Q: What is the target?

A: It is the mini-circle protein from Actinomycetes, or possibly one domain of it.

Q: The target sequence is: MRLSAVTGILGFMPFAGEPAADRTDAFGLAVDYFSWFGSVLLRRLEGLTFEQQTASVVPTGWSALGLLKHSAATRRFWIRHVFAGGDVDFTWPGSPELEWEVSSDDTAERIVGFFRFEHAHAVEVLRGGDPEDVAVRDYGSGVRPTLAWILLHLLQDSARHAGHLDISRELTDGSTHLD

The starting minibinder is: MSRFDVVVSDDLVIAVEADASNPIVSFGAELDRETGEVTVYPPGSDEIIEEALEAVLERGATEEEVERLREKLLS

A model of the two together, with the target as the first chain:
Amino acid sequence: MRLSAVTGILGFMPFAGEPAADRTDAFGLAVDYFSWFGSVLLRRLEGLTFEQQTASVVPTGWSALGLLKHSAATRRFWIRHVFAGGDVDFTWPGSPELEWEVSSDDTAERIVGFFRFEHAHAVEVLRGGDPEDVAVRDYGSGVRPTLAWILLHLLQDSARHAGHLDISRELTDGSTHLD
Amino acid sequence: MSRFDVVVSDDLVIAVEADASNPIVSFGAELDRETGEVTVYPPGSDEIIEEALEAVLERGATEEEVERLREKLLS
């Protein structure tokens, strides 16, 4: 239930921490939005118990902590493996469910640490590069993507998953307005 | 060959224990360079912490930042 017209009025204002509205460099602005989504995704898990973080609000679906693990793995794949050409282990080739699965050896701290590092590294690569830079590898497509493409792919993935986490959070403990 | 993956940016200093066979971080710490706030995920032994501090110093963290990290990470 919406509590007031005040929520409706405040709904059009920018969120705290959102990139500055007077930016004119489109690539740099998009990098700043991607960077900001790191805090957005993490905030959706704050204040939840481990049981809440690992429960699914859909019958056969993902958990919030599993989604964060996926988000870290996606950053590692596109930035460290594809763009930078690193021989890093992204552990889920052929078994995409393991990318989302919180196993008995996974703790919240380990998954959060995985996400925080991969996100920070991705932001550094994006800030240090040019949009026309070409990845070292293709991803099996026969085409090596540009840094601009990788940024937009990761940005849309992060934004879509932030929306998933918003719904999951409200269903879990009734929280809204997390930004 | 470094035991740690390290980022030193304008905004933050972060170090995690590298493990090519396991992407989940064994030790990690982050310093927000503007606020001085330190986040730990998960904690490490004193030996691992001191090695990580050397790694971040090599990558361009300041001695003041390394000391801030040491104060927060060592039990």

Where do they meet?

A: Mainly along the target helix from E109 to R127, where F114 and F117 offer aromatic surface among charged residues. Nearby are the target's helical K69, R76 and R80 and a loop bearing W92. The binder's strands cover F117, its loop residues P23, I24 and V25 cover F114, and its D5, D11 and E30 form salt bridges with target R80, R127 and R116, respectively.

All structures and effects here are computed, not measured by experiment. Each mutant is built on and compared with the template, the best design so far. Swaps are always in the binder, and residues numbered 69 or higher are the target's.

Q: In the model, does V25P tighten or loosen the complex?

A: It tightens the modelled complex greatly and becomes the template. Loop residue V25 lay against target G113 and F114. Proline keeps the F114 contact, and the backbones of both P25 and I24 now hydrogen-bond to target R110. Proline's ring restricts the backbone, which plausibly holds the loop in a shape suited to those bonds.

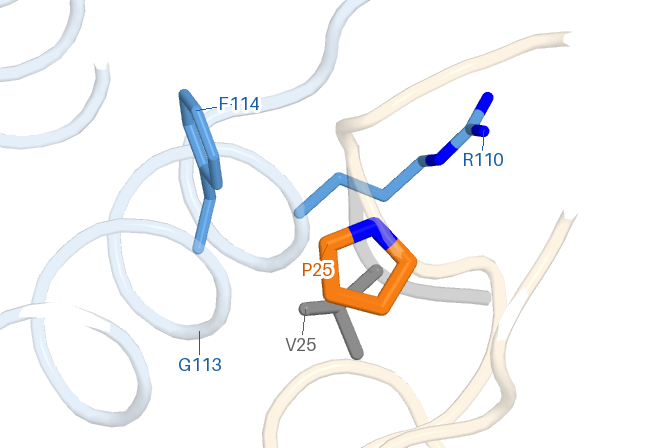
V25P beside target R110, G113 and F114, with the old side chain gray, the new one orange and target residues blue. Throughout, dashed lines are the polar contacts of just the one model drawn; a bond that most other predictions lack is treated as absent in the text.

Q: After V6Y, does predicted binding go down?

A: Yes, it goes down sharply. Valine and tyrosine alike only graze target F117 from the first strand. The larger ring gains nothing, but the contacts don't explain so heavy a loss.

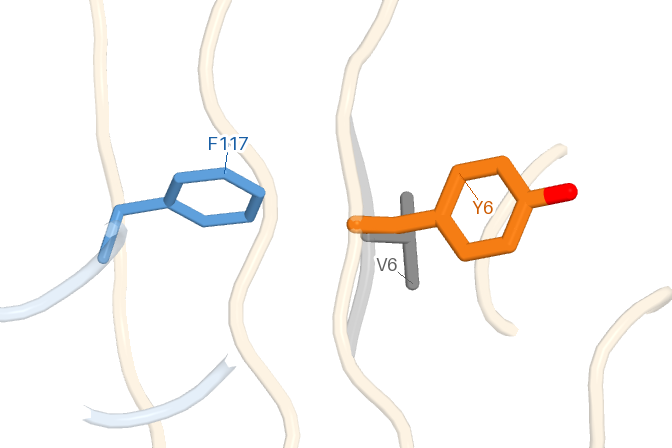
V6Y with target F117.

Q: How does predicted binding shift, if at all, with I24E+Y41E?

A: It shifts far downward, and the model finds no reliable placement for the binder. I24 nestled against target K69, W92, R110 and F114, while Y41, on the fourth strand, covered E109, G113 and R116. Glutamate probably replaces such broad packing poorly, even with positive charges nearby, though either swap could be responsible.

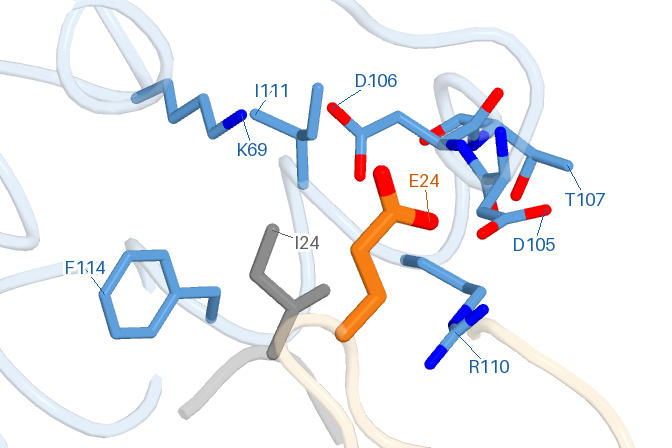
I24E overlaid on the earlier pose, with target residues including K69, R110 and F114.

Q: Is predicted binding better after L12Y+E30D, or not?

A: Not better; it's worse. On the second strand, L12 brushed target A120, and tyrosine brushes R116 instead. On the third, aspartate retains E30's salt bridge to R116. Its shorter reach might strain that pairing, but these small changes don't single out a cause.

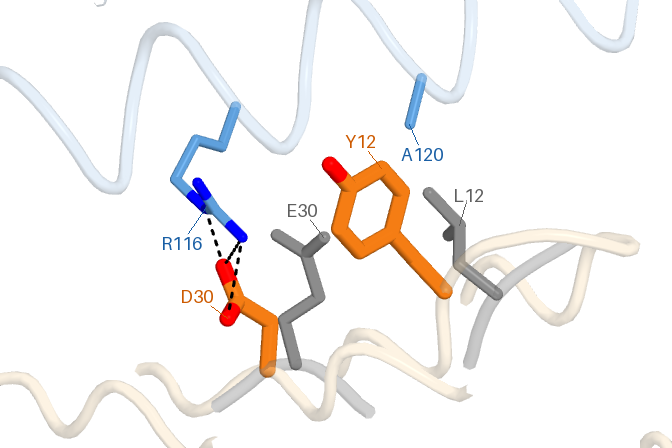
L12Y+E30D with target R116 and A120.

Q: Is the interaction likely to be reinforced by V6I+L12T+P42L?

A: No, it is likely to be badly undermined. Position 6 loses its faint touch on target F117, T12 meets E124, and loop residue 42 adds G113 to its R110 contact. The binder shifts, making new contacts through P23 and Y41, but D5 and V7 come off F117, and V7 off A120. Losing that first-strand packing may outweigh the gains.

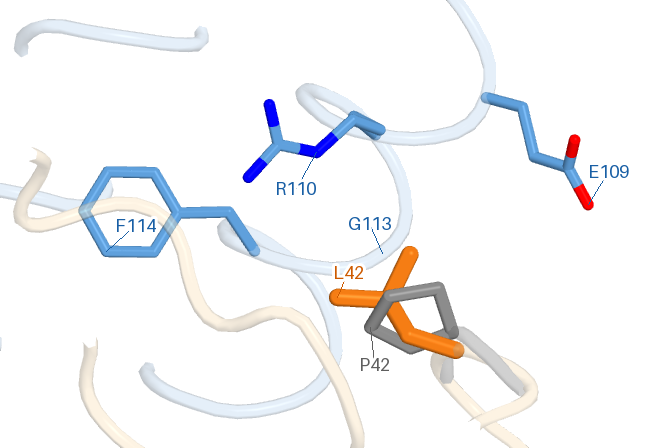
P42L with target E109, R110, G113 and F114, the old binder overlaid on the new pose.

Q: Does P25Q tighten or loosen the modelled complex?

A: It loosens it greatly in the model. Glutamine hydrogen-bonds to target D106, R110 and the backbone of D105, but gives up proline's packing on F114. Despite some gains elsewhere, the binder also loses the D11 bridge to R127, P23's contact with W92 and Y41's with R116. Extra polar bonds apparently cannot replace a rigid, well-seated loop.

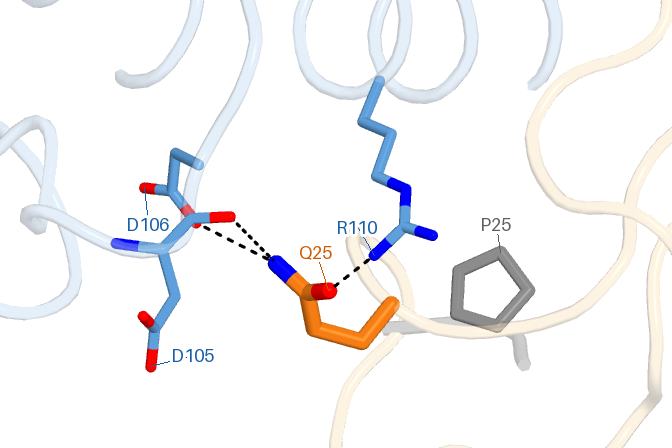
P25Q with target D105, D106 and R110, the old binder overlaid on the new pose.

Q: With I24V+S26A, is binding predicted to drop?

A: No, it stays about level, so the template is unchanged. The smaller valine no longer reaches target K69 or W92, but retains F114, R110 and the backbone hydrogen bond. Loop residue 26 skims R110 as either serine or alanine, and Y41 picks up V112. The retained contacts seem to be the ones position 24 needs most.

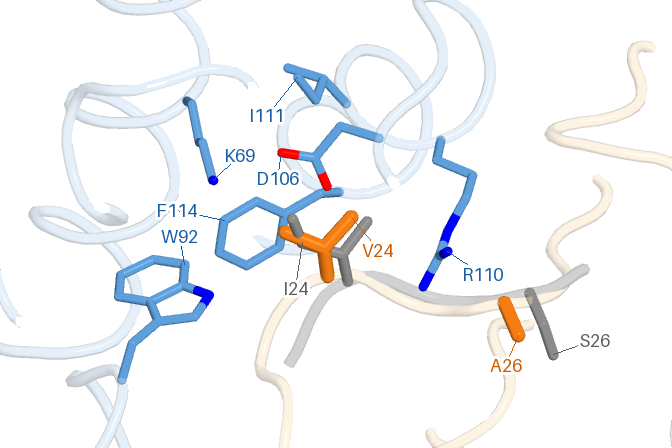
I24V+S26A with target residues including K69, W92, R110 and F114.

Q: What shift in binding is expected from D5M+P23A+Y41R?

A: A large one downward. M5 lies against target R80 and F117 but cannot form aspartate's salt bridge. P23 fitted against R76, W92 and F114, whereas alanine just reaches R76. R41 brings a positive charge close to the target's positive R116. Each is a plausible cost, and this mutant cannot separate them.

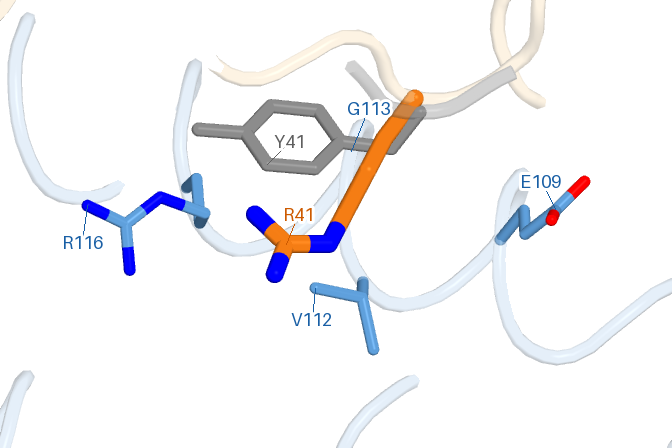
Y41R with target E109, V112, G113 and R116.

Q: Does the model find binding better after I24V+S26A+D46E, or not?

A: Better, yes, and all three swaps enter the template. V24 and A26 behave as before, with V24 holding target R110 and F114. Since that pair alone was about neutral, the gain points to D46E. Yet this position, in the binder's first helix, has no lasting target contact with either side chain, so the contacts leave the improvement unexplained.

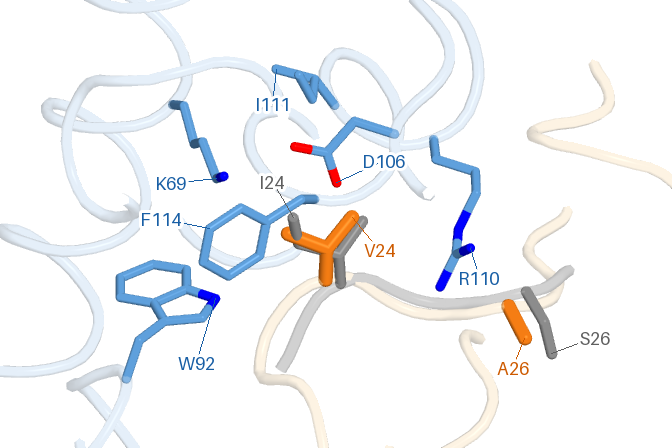
I24V+S26A with target residues including W92, R110, I111 and F114.

Q: Is V6W+S9Y+A26W likely to reinforce the interaction?

A: No, it likely undermines it severely, leaving no trustworthy pose. Loop residue S9 rested on target E124, while V6 and A26 made only glancing contact with F117 and R110. Three bulky rings may crowd the interface or disturb the binder's fold.

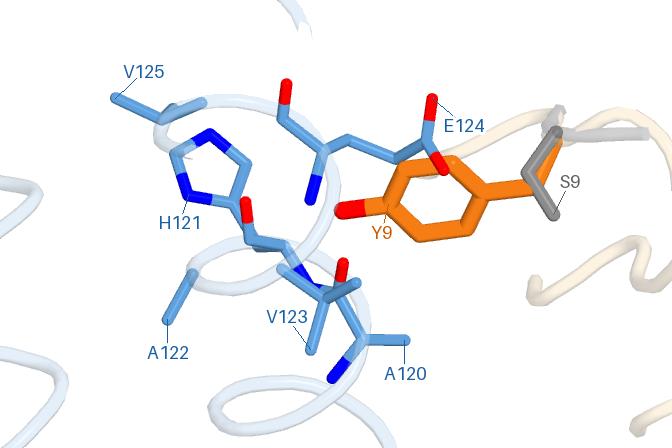
S9Y overlaid on the earlier pose, with target residues including A120, H121 and E124.

Q: Is the computed complex tighter or looser with E30D+Y41H?

A: Much looser, by prediction. D30 again keeps the salt bridge to target R116. Tyrosine at 41 spanned V112, G113 and R116, while the smaller histidine meets E109 and G113, and binder L12 leaves A120. Reduced cover of the helix may matter, but E30D also appeared in an earlier weaker mutant and could share the blame.

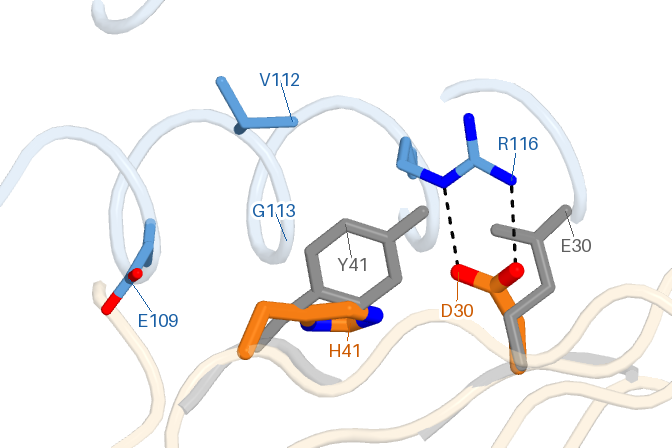
E30D+Y41H with target E109, V112, G113 and R116.

Q: Does modelled binding fall after A20L+P23A?

A: Yes, it falls steeply. In the loop, A20 skimmed target D89, and leucine merely skims D87 as well. A23 again gives up proline's fit against R76, W92 and F114. Proline suits aromatic faces and stiffens loops, so its removal is the likelier cause, although it is never swapped alone.

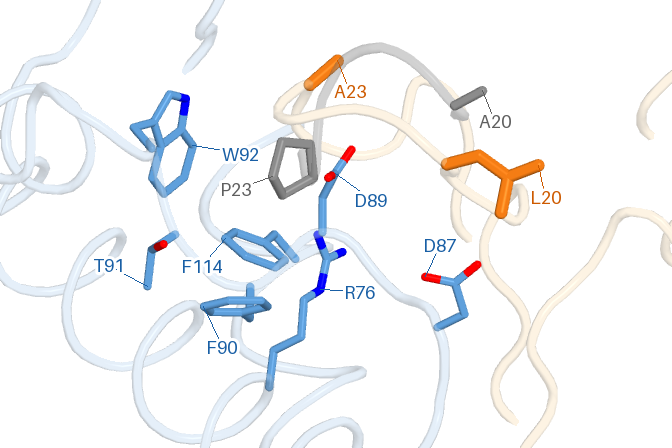
A20L+P23A with target residues including R76, D89, W92 and F114.

Q: Which way, if any, does V16A+Y41R shift predicted binding?

A: Far downward. A16, on the second strand, still meets target F117, though with a smaller side chain. R41 again sits near R116, inviting repulsion, and the binder's S9, L12 and I14 lose their hold on E124, A120 and R116. Thinner packing and like charges may both contribute.

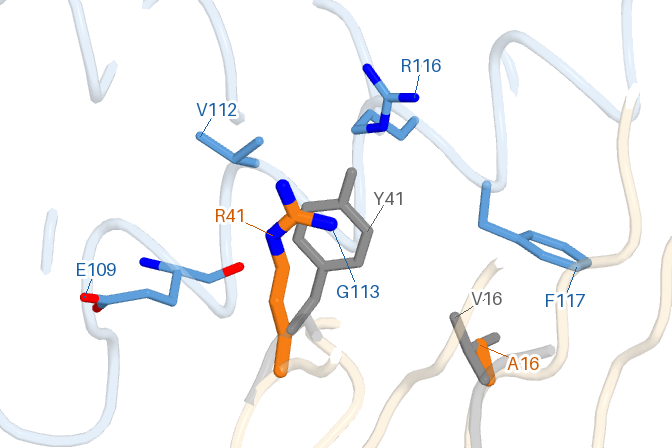
V16A+Y41R with target E109, V112, G113, R116 and F117.

Q: Is binding expected to be better after S9G+P25V+A26Y, or not?

A: No, it's far worse, with no convincing docked arrangement. Glycine removes the side chain that met target E124, and tyrosine adds bulk beside R110. P25V reverses the earlier helpful swap, making it a reasonable suspect, though not an isolated one.

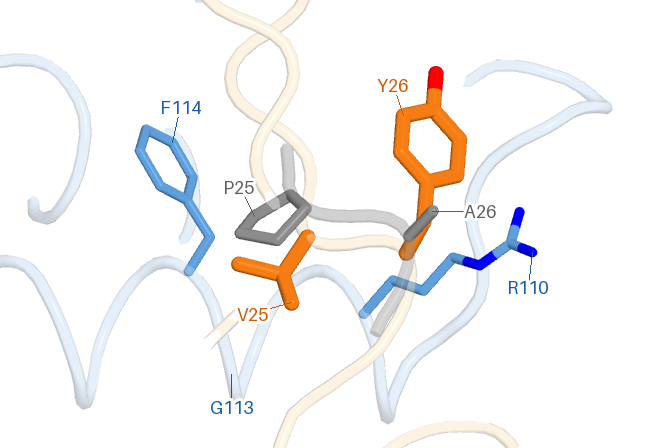
P25V+A26Y with target R110, G113 and F114.

Q: Would I14V+P42Q be likely to reinforce the interaction?

A: No, it would likely undermine it. I14, on the second strand, reached both target R116 and F117, while valine reaches only F117. Q42 lies on R110 as proline did. Binder L12 and Y41 also lose A120 and V112, suggesting a less snug fit along the helix.

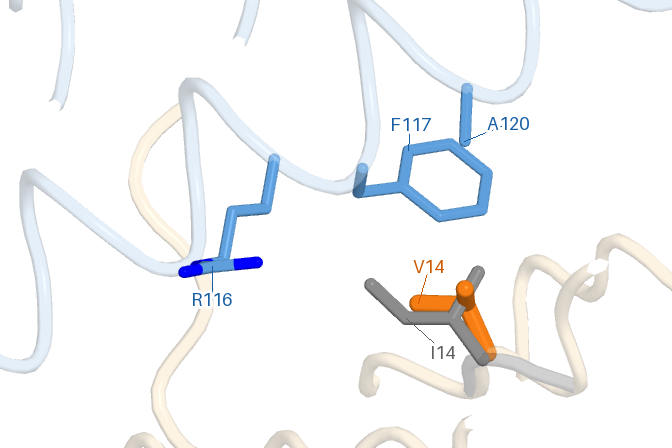
I14V with target R116, F117 and A120.

Q: In the model, does P42G+I48V tighten or loosen the complex?

A: It tightens the modelled complex, and both swaps join the template. P42 pressed on target R110, whereas glycine only grazes E109 and R110, and the binder's A26 gains a backbone hydrogen bond to R110. Removing the side chain may give that arginine room. Helix position 48 has no persistent target contact before or after, but an indirect contribution remains possible.

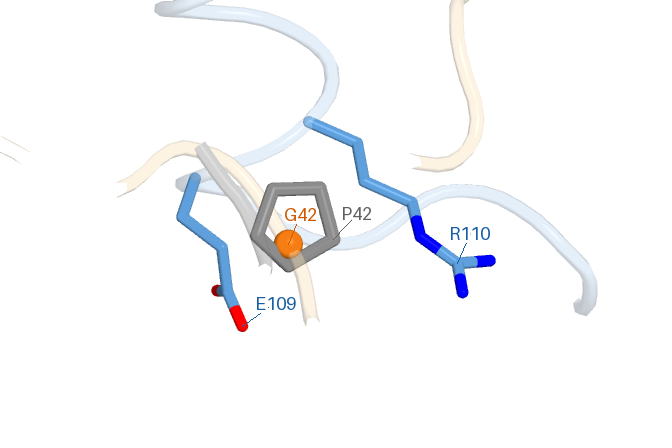
P42G with target E109 and R110.

Q: After D5E+P25E+A26G, does predicted binding go down?

A: Yes, a long way. E5 preserves the salt bridge to target R80 and the F117 contact, and G26 preserves the backbone bond to R110. E25, however, leaves F114 and hardly reaches R110. Although V24 gains a backbone bond to R110, losing proline beside a new glycine probably makes the loop too flexible.

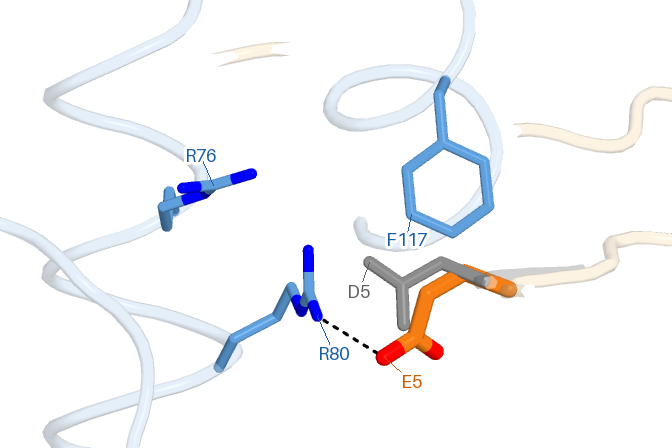
D5E with target R76, R80 and F117.

Q: How does computed binding shift, if at all, with A20G+P25I+E30M?

A: It shifts far downward, and no dependable pose emerges. Glycine removes a side chain that brushed target D89, isoleucine replaces the proline on F114, and neutral methionine cannot make E30's salt bridge to R116. Loop flexibility and lost charge pairing could both be involved.

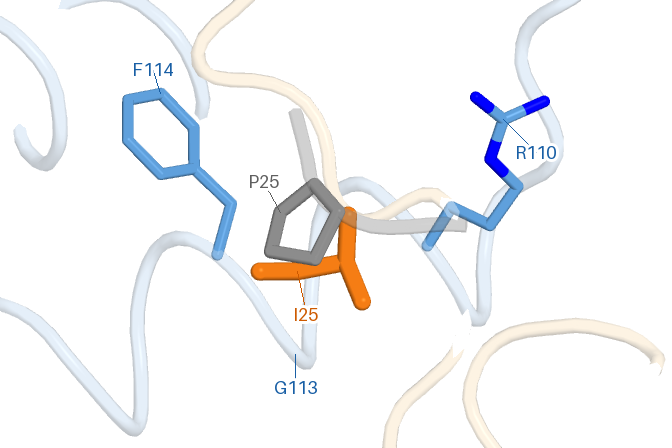
P25I with target R110, G113 and F114.

Q: Which design comes out best overall?

A: The one carrying I24V+P25-side loop changes and the later gains, in full I24V+V25P+S26A+P42G+D46E+I48V. It has a confidently modelled interface and is predicted to bind far better than the start.

Its sequence is: MSRFDVVVSDDLVIAVEADASNPVPAFGAELDRETGEVTVYGPGSEEVIEEALEAVLERGATEEEVERLREKLLS

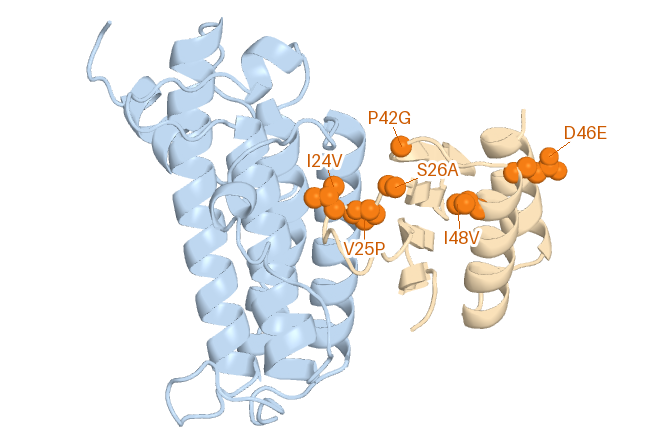
The whole final complex, with the target pale blue, the binder pale orange and side chains that differ from the start as orange spheres.

Q: What does this target want from a binder?

A: The predictions favor a stiff, compact loop over target F114. Proline at binder position 25 has the clearest support. P23 fits against R76, F90, W92 and F114, with N22 hydrogen-bonding to W92 beside it. Position 24 takes valine or isoleucine, and a small residue at 26 accompanies backbone bonding to R110.

They also favor nonpolar strand residues, V7, I14 and V16, around target F117, with L12 on A120 and tyrosine at 41 across the helix near G113. Acids at 5 and 30 pair with target R80 and R116. Glycine at 42 with valine at 48, and glutamate at 46, are favored for less certain reasons.

The predictions argue against replacing either loop proline at 23 or 25, placing a large aromatic at 6 or 26, putting charge at 41, or trimming 14 and 16. Apart from the single swaps at 6 and 25, those warnings rest on combined swaps and are less certain for any one position.